# A minibinder against a bacterial cupin-type protein

The starting design is a 92-residue helical minibinder that lies against strands and loops of its target, a bacterial cupin-type protein.

Target sequence: MSNVMAPCKTHVDTTDYEPFNGFEAVLEGDPDAKVAWLRTESGGEGVLYTGMFTAEPSTFRYVFGGDESFHVLDGDLDIAVDGGDTVTLAPGDIASFPKGATSTWALRAPLRKFFVISG

Starting binder: SREFRRLLERYIERLEEMEKEIDFTPEEFNQFAIIISMIRRVAKNPNNIRAIESLIRSIRRFMAESGVDAEKFLRVLEELAEKLEEYKRKLQ

The binder's helix 2 crosses the target's Phe20, Trp37, Thr40 and Tyr49, with salt bridges to Lys99 and Glu18 near either end. Helix 3 adds contacts around the target's Thr40 and Glu41.

All structures and effects described here are computed rather than measured. Each step makes replacements in the parent sequence, the best binder so far, and is judged against it.

## Across helices 2 and 3

Q: Binder Ala33 packs against target Phe20, while binder Arg50 hydrogen-bonds to the target's Val4 backbone and touches Met5 and Glu41. What does A33L+R50L do?

A: The pair is predicted to weaken binding and is dropped. No reliable bound arrangement emerges. Leucine may crowd position 33, though the loss of arginine's polar contact could also matter.

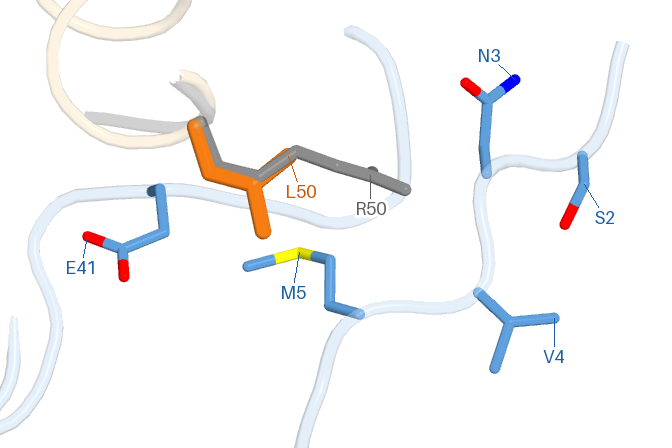
R50L overlaid on the parent's pose near target Val4, Met5 and Glu41, with the old side chain gray, the new one orange and target residues blue. Here and below, any dashes link polar atoms that lie close in one sampled model; the text goes by what most predictions agree on, which may be fewer bonds.

Q: Binder Glu27 forms a salt bridge with target Lys99, and binder Arg41 touches target Trp37 and hydrogen-bonds to Leu38 and Thr40. What follows from E27M+R41H+R50F, which also replaces Arg50?

A: Predicted binding is about the same, so the parent stays. Met27 packs around target Val63 and Lys99, His41 against Trp37 and Thr40, and Phe50 along Asn3 to Met5. New packing may offset the lost polar bonds.

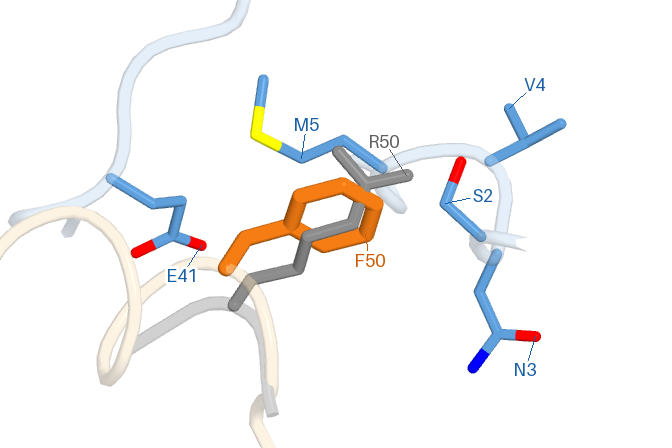
R50F beside target Asn3, Val4, Met5 and Glu41.

Q: Binder Arg40, on helix 2, only grazes target Glu18 and Pro19. How does R40H fare?

A: It is predicted to strengthen binding and enters the parent sequence. His40 packs against both loop residues, and binder Ser37 gains a hydrogen bond to target Trp37. A compact ring probably settles on this loop better than a long, flexible chain.

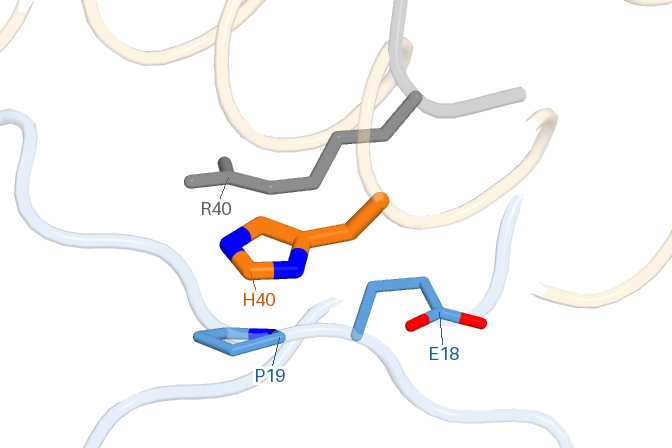
R40H beside target Glu18 and Pro19.

Q: Binder Pro26, in a loop, touches target Val63. Binder Ser37 hydrogen-bonds to target Trp37 and the Pro19 backbone, and binder Met38 rests on target Thr40. What about P26M+S37I+M38T?

A: The set is predicted to weaken binding sharply and is discarded. The binder finds no dependable placement. Isoleucine cannot make serine's side-chain hydrogen bonds, a plausible cause that this combination does not isolate.

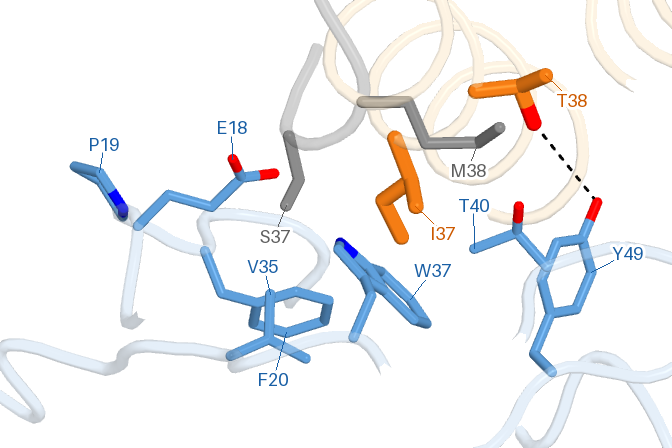
S37I and M38T near target Pro19, Trp37, Thr40 and Tyr49.

Q: Binder Pro26 sits on target Val63, and binder Arg57, on helix 3, brushes target Glu41. What is the effect of P26R+R57K?

A: Predicted binding becomes much weaker, and the parent is kept. Neither new residue holds a consistent target contact. Losing such modest contacts does not explain so large a drop.

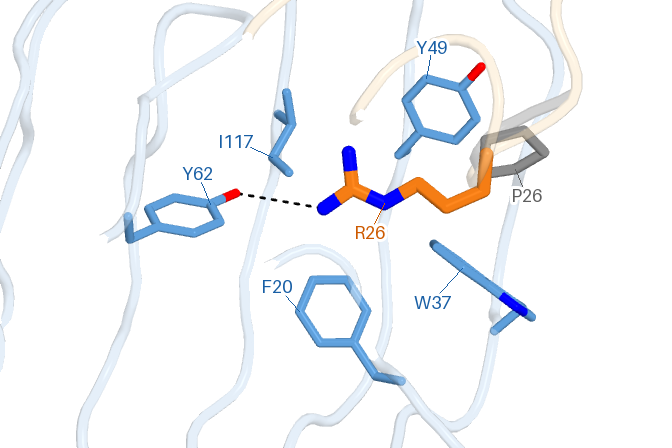
P26R, with the parent overlaid on the variant's pose, near target Phe20, Trp37, Tyr49 and Tyr62.

Q: On helix 3, Ser54 hydrogen-bonds to target Thr40 and Glu41, while Arg57 and Ser58 lightly touch target Glu41 and Tyr49, respectively. What does S54V+R57F+S58W do?

A: It is predicted to weaken binding greatly and is not kept. The modelled complex is too uncertain to assign contacts. Together, these hydrophobic side chains may be too bulky for this face of the helix.

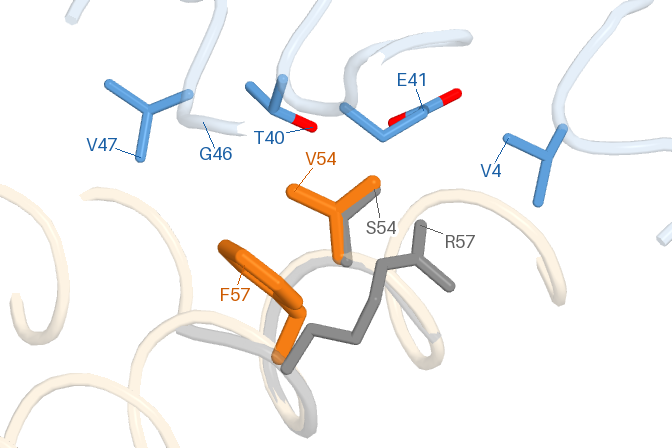
R57F and S54V overlaid on the parent's pose near target Thr40, Glu41 and Val47.

## Helix 2 and the target's loops

Q: Binder Phe29 packs against target Gly22 and Phe23, binder Ala33 touches target Phe20, and binder Ala43 has no lasting target contact. What comes of F29P+A33G+A43V?

A: The combination is predicted to strengthen binding greatly and becomes the parent sequence. Pro29 packs on target Glu24, Gly33 skims Phe20 to Gly22, and Val43 stays out of contact. Binder Met38 now reaches target Trp37. Smaller residues may let the helix sit closer, and proline is often tolerated in a helix's first turn, but no single replacement can take the credit.

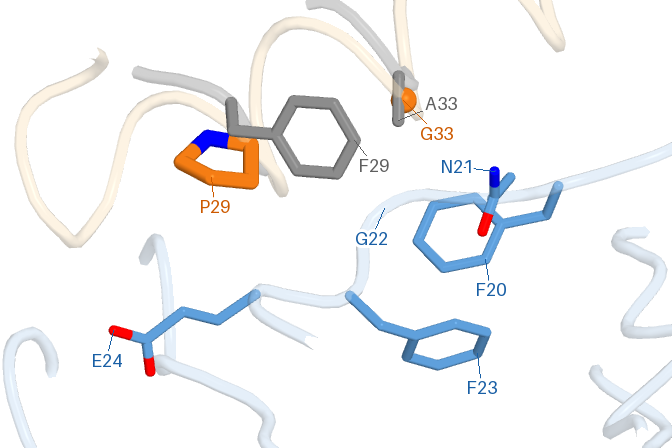
F29P and A33G along target Phe20 to Glu24.

Q: Binder Asn30 hydrogen-bonds to target Tyr62 and, backbone to backbone, to Gly22. Binder Ser54 hydrogen-bonds to target Thr40. How does N30Q+S54A compare?

A: This pair is predicted to strengthen binding, and both replacements are carried forward. Gln30 keeps those bonds and adds packing on target Gly65, while Ala54 rests on Thr40 without a hydrogen bond. Glutamine's extra reach may help, although alanine's preference for helices could contribute too.

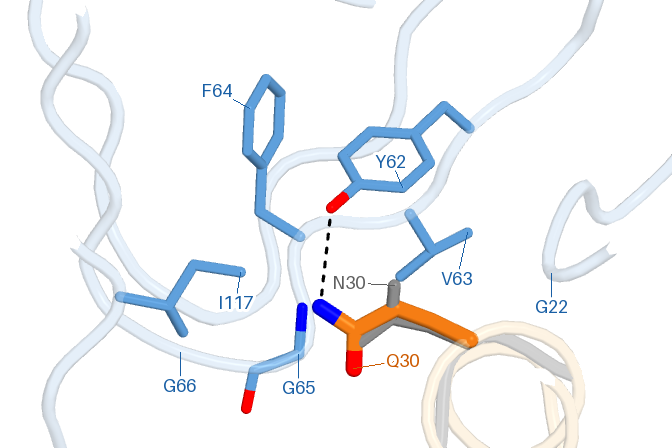
N30Q among target Gly22, Tyr62 and Gly65.

Q: Binder Ser37 bonds to target Pro19 and Trp37. Binder Lys44 forms salt bridges with target Asp16 and Glu18 and a hydrogen bond to the Tyr17 backbone. What happens with S37P+K44L?

A: A large loss of binding is predicted, so the parent stands. No convincing complex forms in the prediction. A mid-helix proline may distort helix 2, and leucine has no charge to pair with the acidic loop.

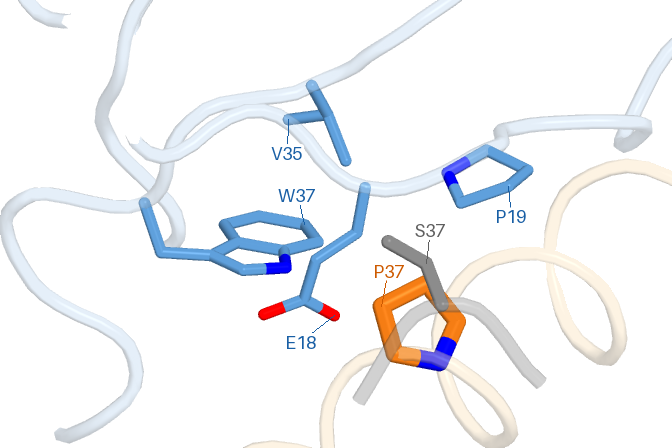
S37P near target Pro19, Val35 and Trp37.

Q: Binder His40 packs against target Glu18 and Pro19. What does H40Y do?

A: Predicted binding is essentially unchanged, and histidine stays. Tyr40 touches the same residues, suggesting that a flat ring matters more here than histidine's particular chemistry.

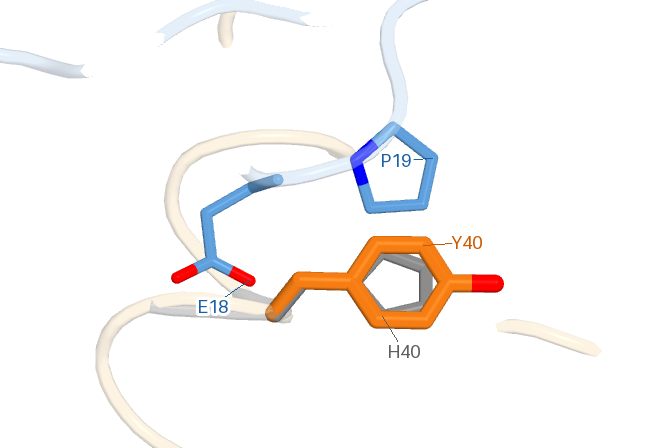
H40Y beside target Glu18 and Pro19.

Q: Binder Glu27 now packs on target Val63, Pro29 on target Glu24, and His40 on target Glu18 and Pro19. What is the result of E27L+P29F+H40R?

A: It is predicted to weaken binding and is set aside. Leu27 only brushes target Val63 and Gly65, Phe29 touches Phe23 and Glu24, and Arg40 keeps histidine's partners. Binder Gln30 loses target Tyr62, and binder Ser37 its bond to target Pro19, suggesting that the helix shifts.

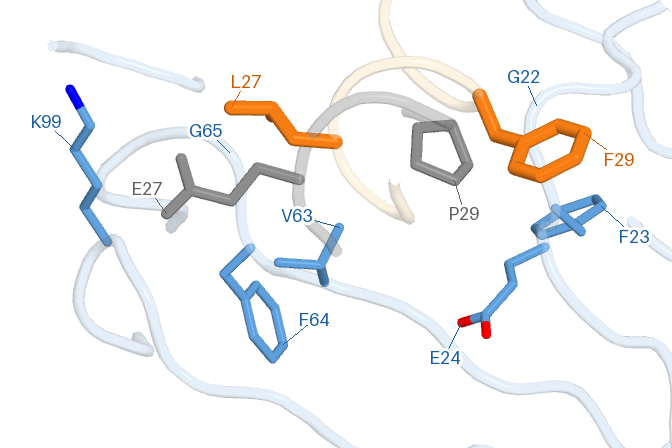
P29F and E27L near target Phe23, Glu24, Val63 and Gly65.

Q: Binder Glu27 touches target Val63, Gln30 bonds to target Gly22 and Tyr62, and Gly33 skims target Phe20 to Gly22. How does E27Q+Q30L+G33W fare?

A: Binding is predicted to weaken sharply, and the parent remains. Gln27 keeps target Val63, Leu30 packs on Phe20, Tyr62 and Gly65 without the hydrogen bonds, and Trp33 contacts Asn21 and Gly22. Binder Pro26, Ser37 and Met38 all lose contacts, so tryptophan may be wedging the helix away.

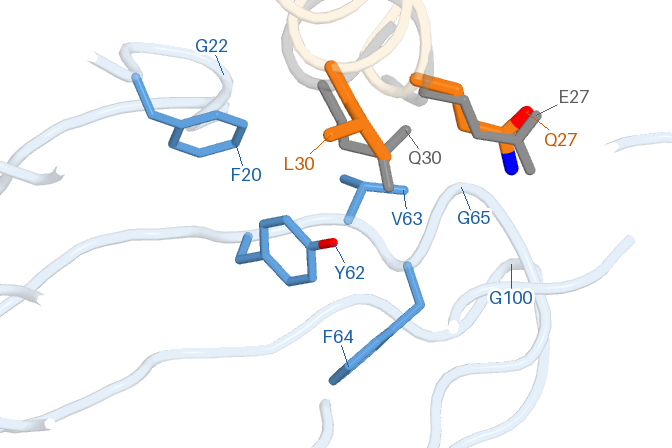
Q30L and E27Q near target Phe20, Tyr62, Val63 and Gly65.

## The rim and centre of the interface

Q: Binder Pro26 packs against target Val63, just before helix 2. What does P26K do alone?

A: It makes little difference to predicted binding and is not adopted. Lys26 only grazes Val63, while binder Arg57 gains contacts with target Thr40 and Glu41. A positive charge at 26 therefore seems insufficient to explain the P26R+R57K result.

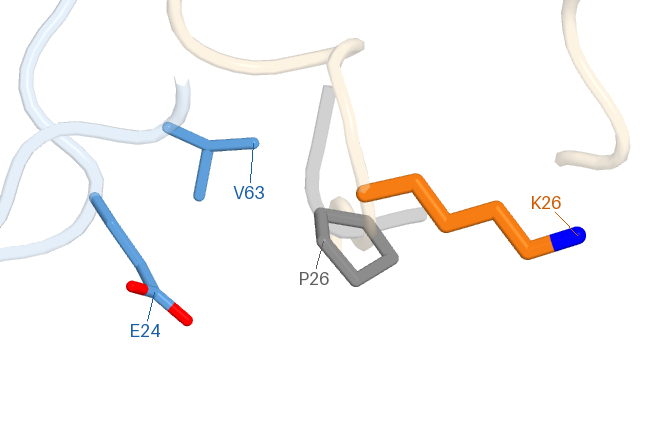
P26K near target Glu24 and Val63.

Q: Binder Ser37 lies against target Trp37, hydrogen-bonding to it and to the Pro19 backbone. What about S37Y?

A: This single replacement is predicted to weaken binding greatly and is dropped. No trustworthy binding mode remains. Tyrosine has a hydroxyl too, but at the end of a large ring. Together with the isoleucine and proline variants, this suggests a tight site suited to a small polar residue.

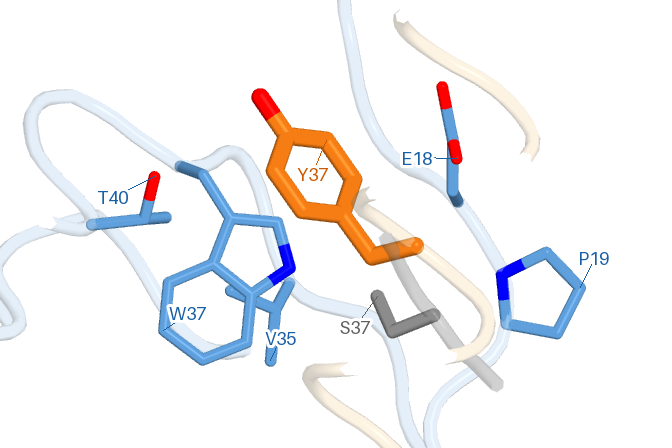
S37Y near target Pro19, Val35 and Trp37.

Q: Binder Ala51, on helix 3, makes no persistent target contact. What follows from A51S?

A: Predicted binding holds level, and alanine is retained. Ser51 also stays clear of the target, so its hydroxyl probably has nothing to offer the interface.

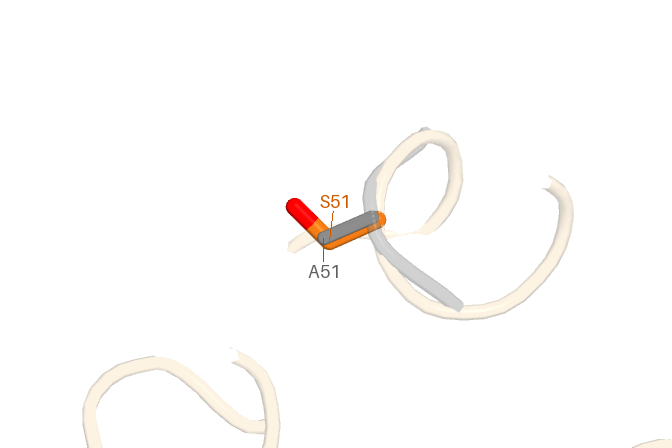
A51S, with no target residue close enough to draw.

Q: Binder Glu27 packs on target Val63. What does E27M do by itself?

A: It is predicted to weaken binding, so glutamate stays. Met27 has no stable target contact, binder Pro26 loses target Val63, and binder Gln30 loses its backbone bond to target Gly22. This end of the helix appears to shift. Methionine did pack here earlier, but in a different parent with other replacements.

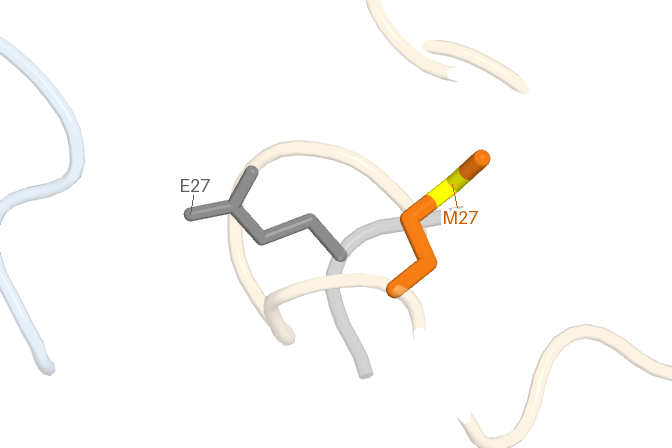
E27M, with the parent overlaid on the variant's pose and no target residue close enough to draw.

Q: Binder Arg41 packs against target Glu18 and Trp37 and hydrogen-bonds to Thr40. How does R41Q compare?

A: Weaker binding is predicted, and arginine is kept. Gln41 touches only Trp37, probably covering too little of this surface. Histidine, tolerated in an earlier combination, still packed on Thr40 as well.

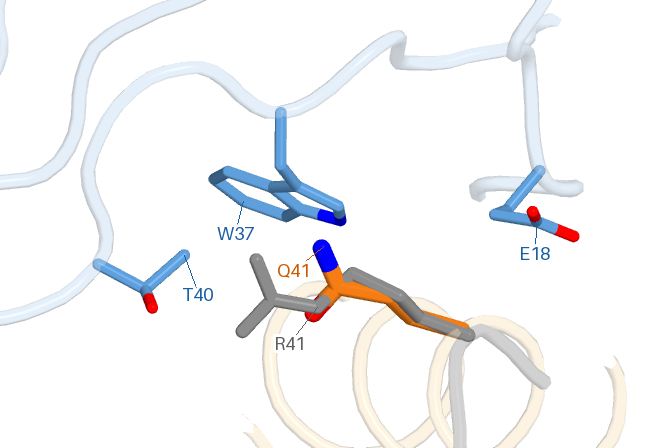
R41Q beside target Glu18, Trp37 and Thr40.

Q: Binder Glu27 touches target Val63, and binder Arg61, on helix 3, packs against target Gly46 and Val47. What is the effect of E27D+R61Y?

A: The pair is predicted to weaken binding and is left behind. Asp27 barely reaches target Val63 and Gly65, while Tyr61 keeps Val47 and bonds to the Gly119 backbone but loses Gly46. Reduced packing at either position could be responsible.

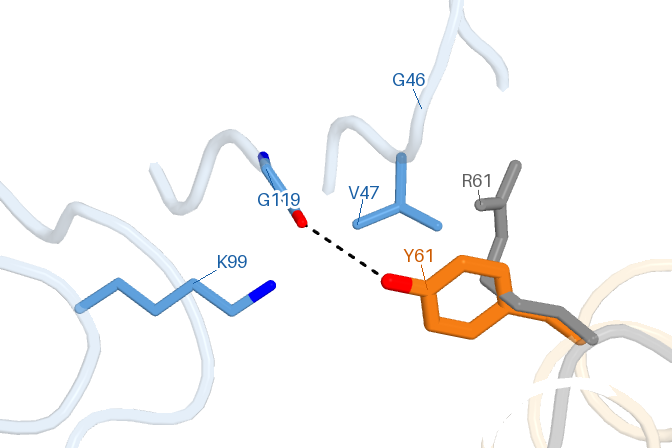
R61Y near target Gly46, Val47 and Gly119.

Q: Binder Pro26 and Pro29 pack on target Val63 and Glu24, respectively, and binder Lys44 pairs with target Asp16 and Glu18. What does P26V+P29Y+K44H do?

A: Predicted binding weakens, and the parent is unchanged. Val26 touches target Glu24 and Val63, Tyr29 skims Gly22 and Phe23, and His44 hydrogen-bonds to Glu18 without the salt bridges. Binder Gln30 also loses its bond to target Tyr62. Losses at both ends of helix 2 may add up.

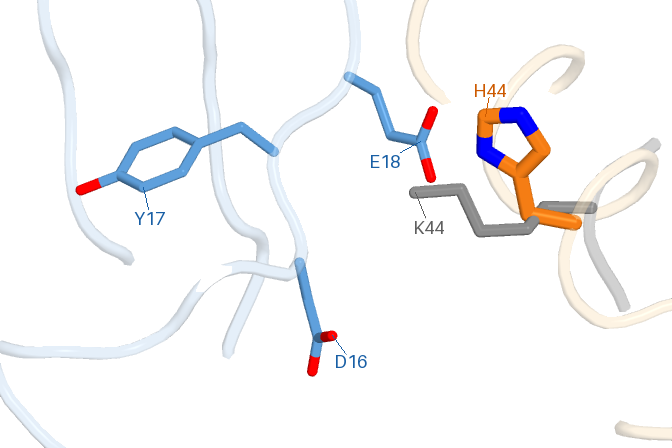
K44H beside target Asp16, Tyr17 and Glu18.

## What the target wants

The best design carries F29P+N30Q+A33G+R40H+A43V+S54A. Its interface is modelled with confidence, and it is predicted to bind much more strongly than the starting design.

Final binder: SREFRRLLERYIERLEEMEKEIDFTPEEPQQFGIIISMIHRVVKNPNNIRAIEALIRSIRRFMAESGVDAEKFLRVLEELAEKLEEYKRKLQ

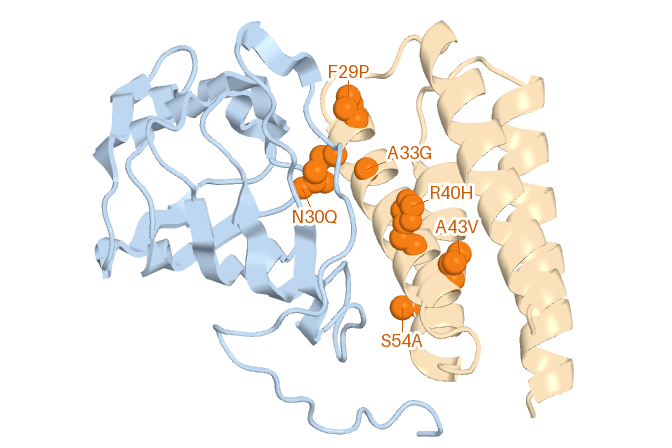
The final complex, with the target pale blue, the binder pale orange and side chains that differ from the start as orange spheres.

The predictions favor a closely seated helix 2. Single replacements give the clearest guidance: binder Ser37 rather than a bulky residue against target Trp37, a ring at 40 over target Glu18 and Pro19, Arg41 rather than glutamine to reach target Thr40, and Glu27 rather than methionine beside target Val63.

Combined replacements suggest keeping Pro29 and Gly33 along the target's Phe20 to Glu24 stretch, Gln30 to hydrogen-bond with target Tyr62, and positively charged Lys44 for target Asp16 and Glu18. Binder Ile34 and Met38 supply hydrophobic packing around target Trp37. Helix 3 adds support through small residues at 54 and 58, against target Thr40 and Tyr49, and through Arg50 and Arg61 beside target Glu41 and Val47.

The predictions argue against bulk at binder positions 33 and 37, proline in the middle of helix 2, a cluster of larger hydrophobic residues on helix 3, and giving up the polar contacts at 30 and 44.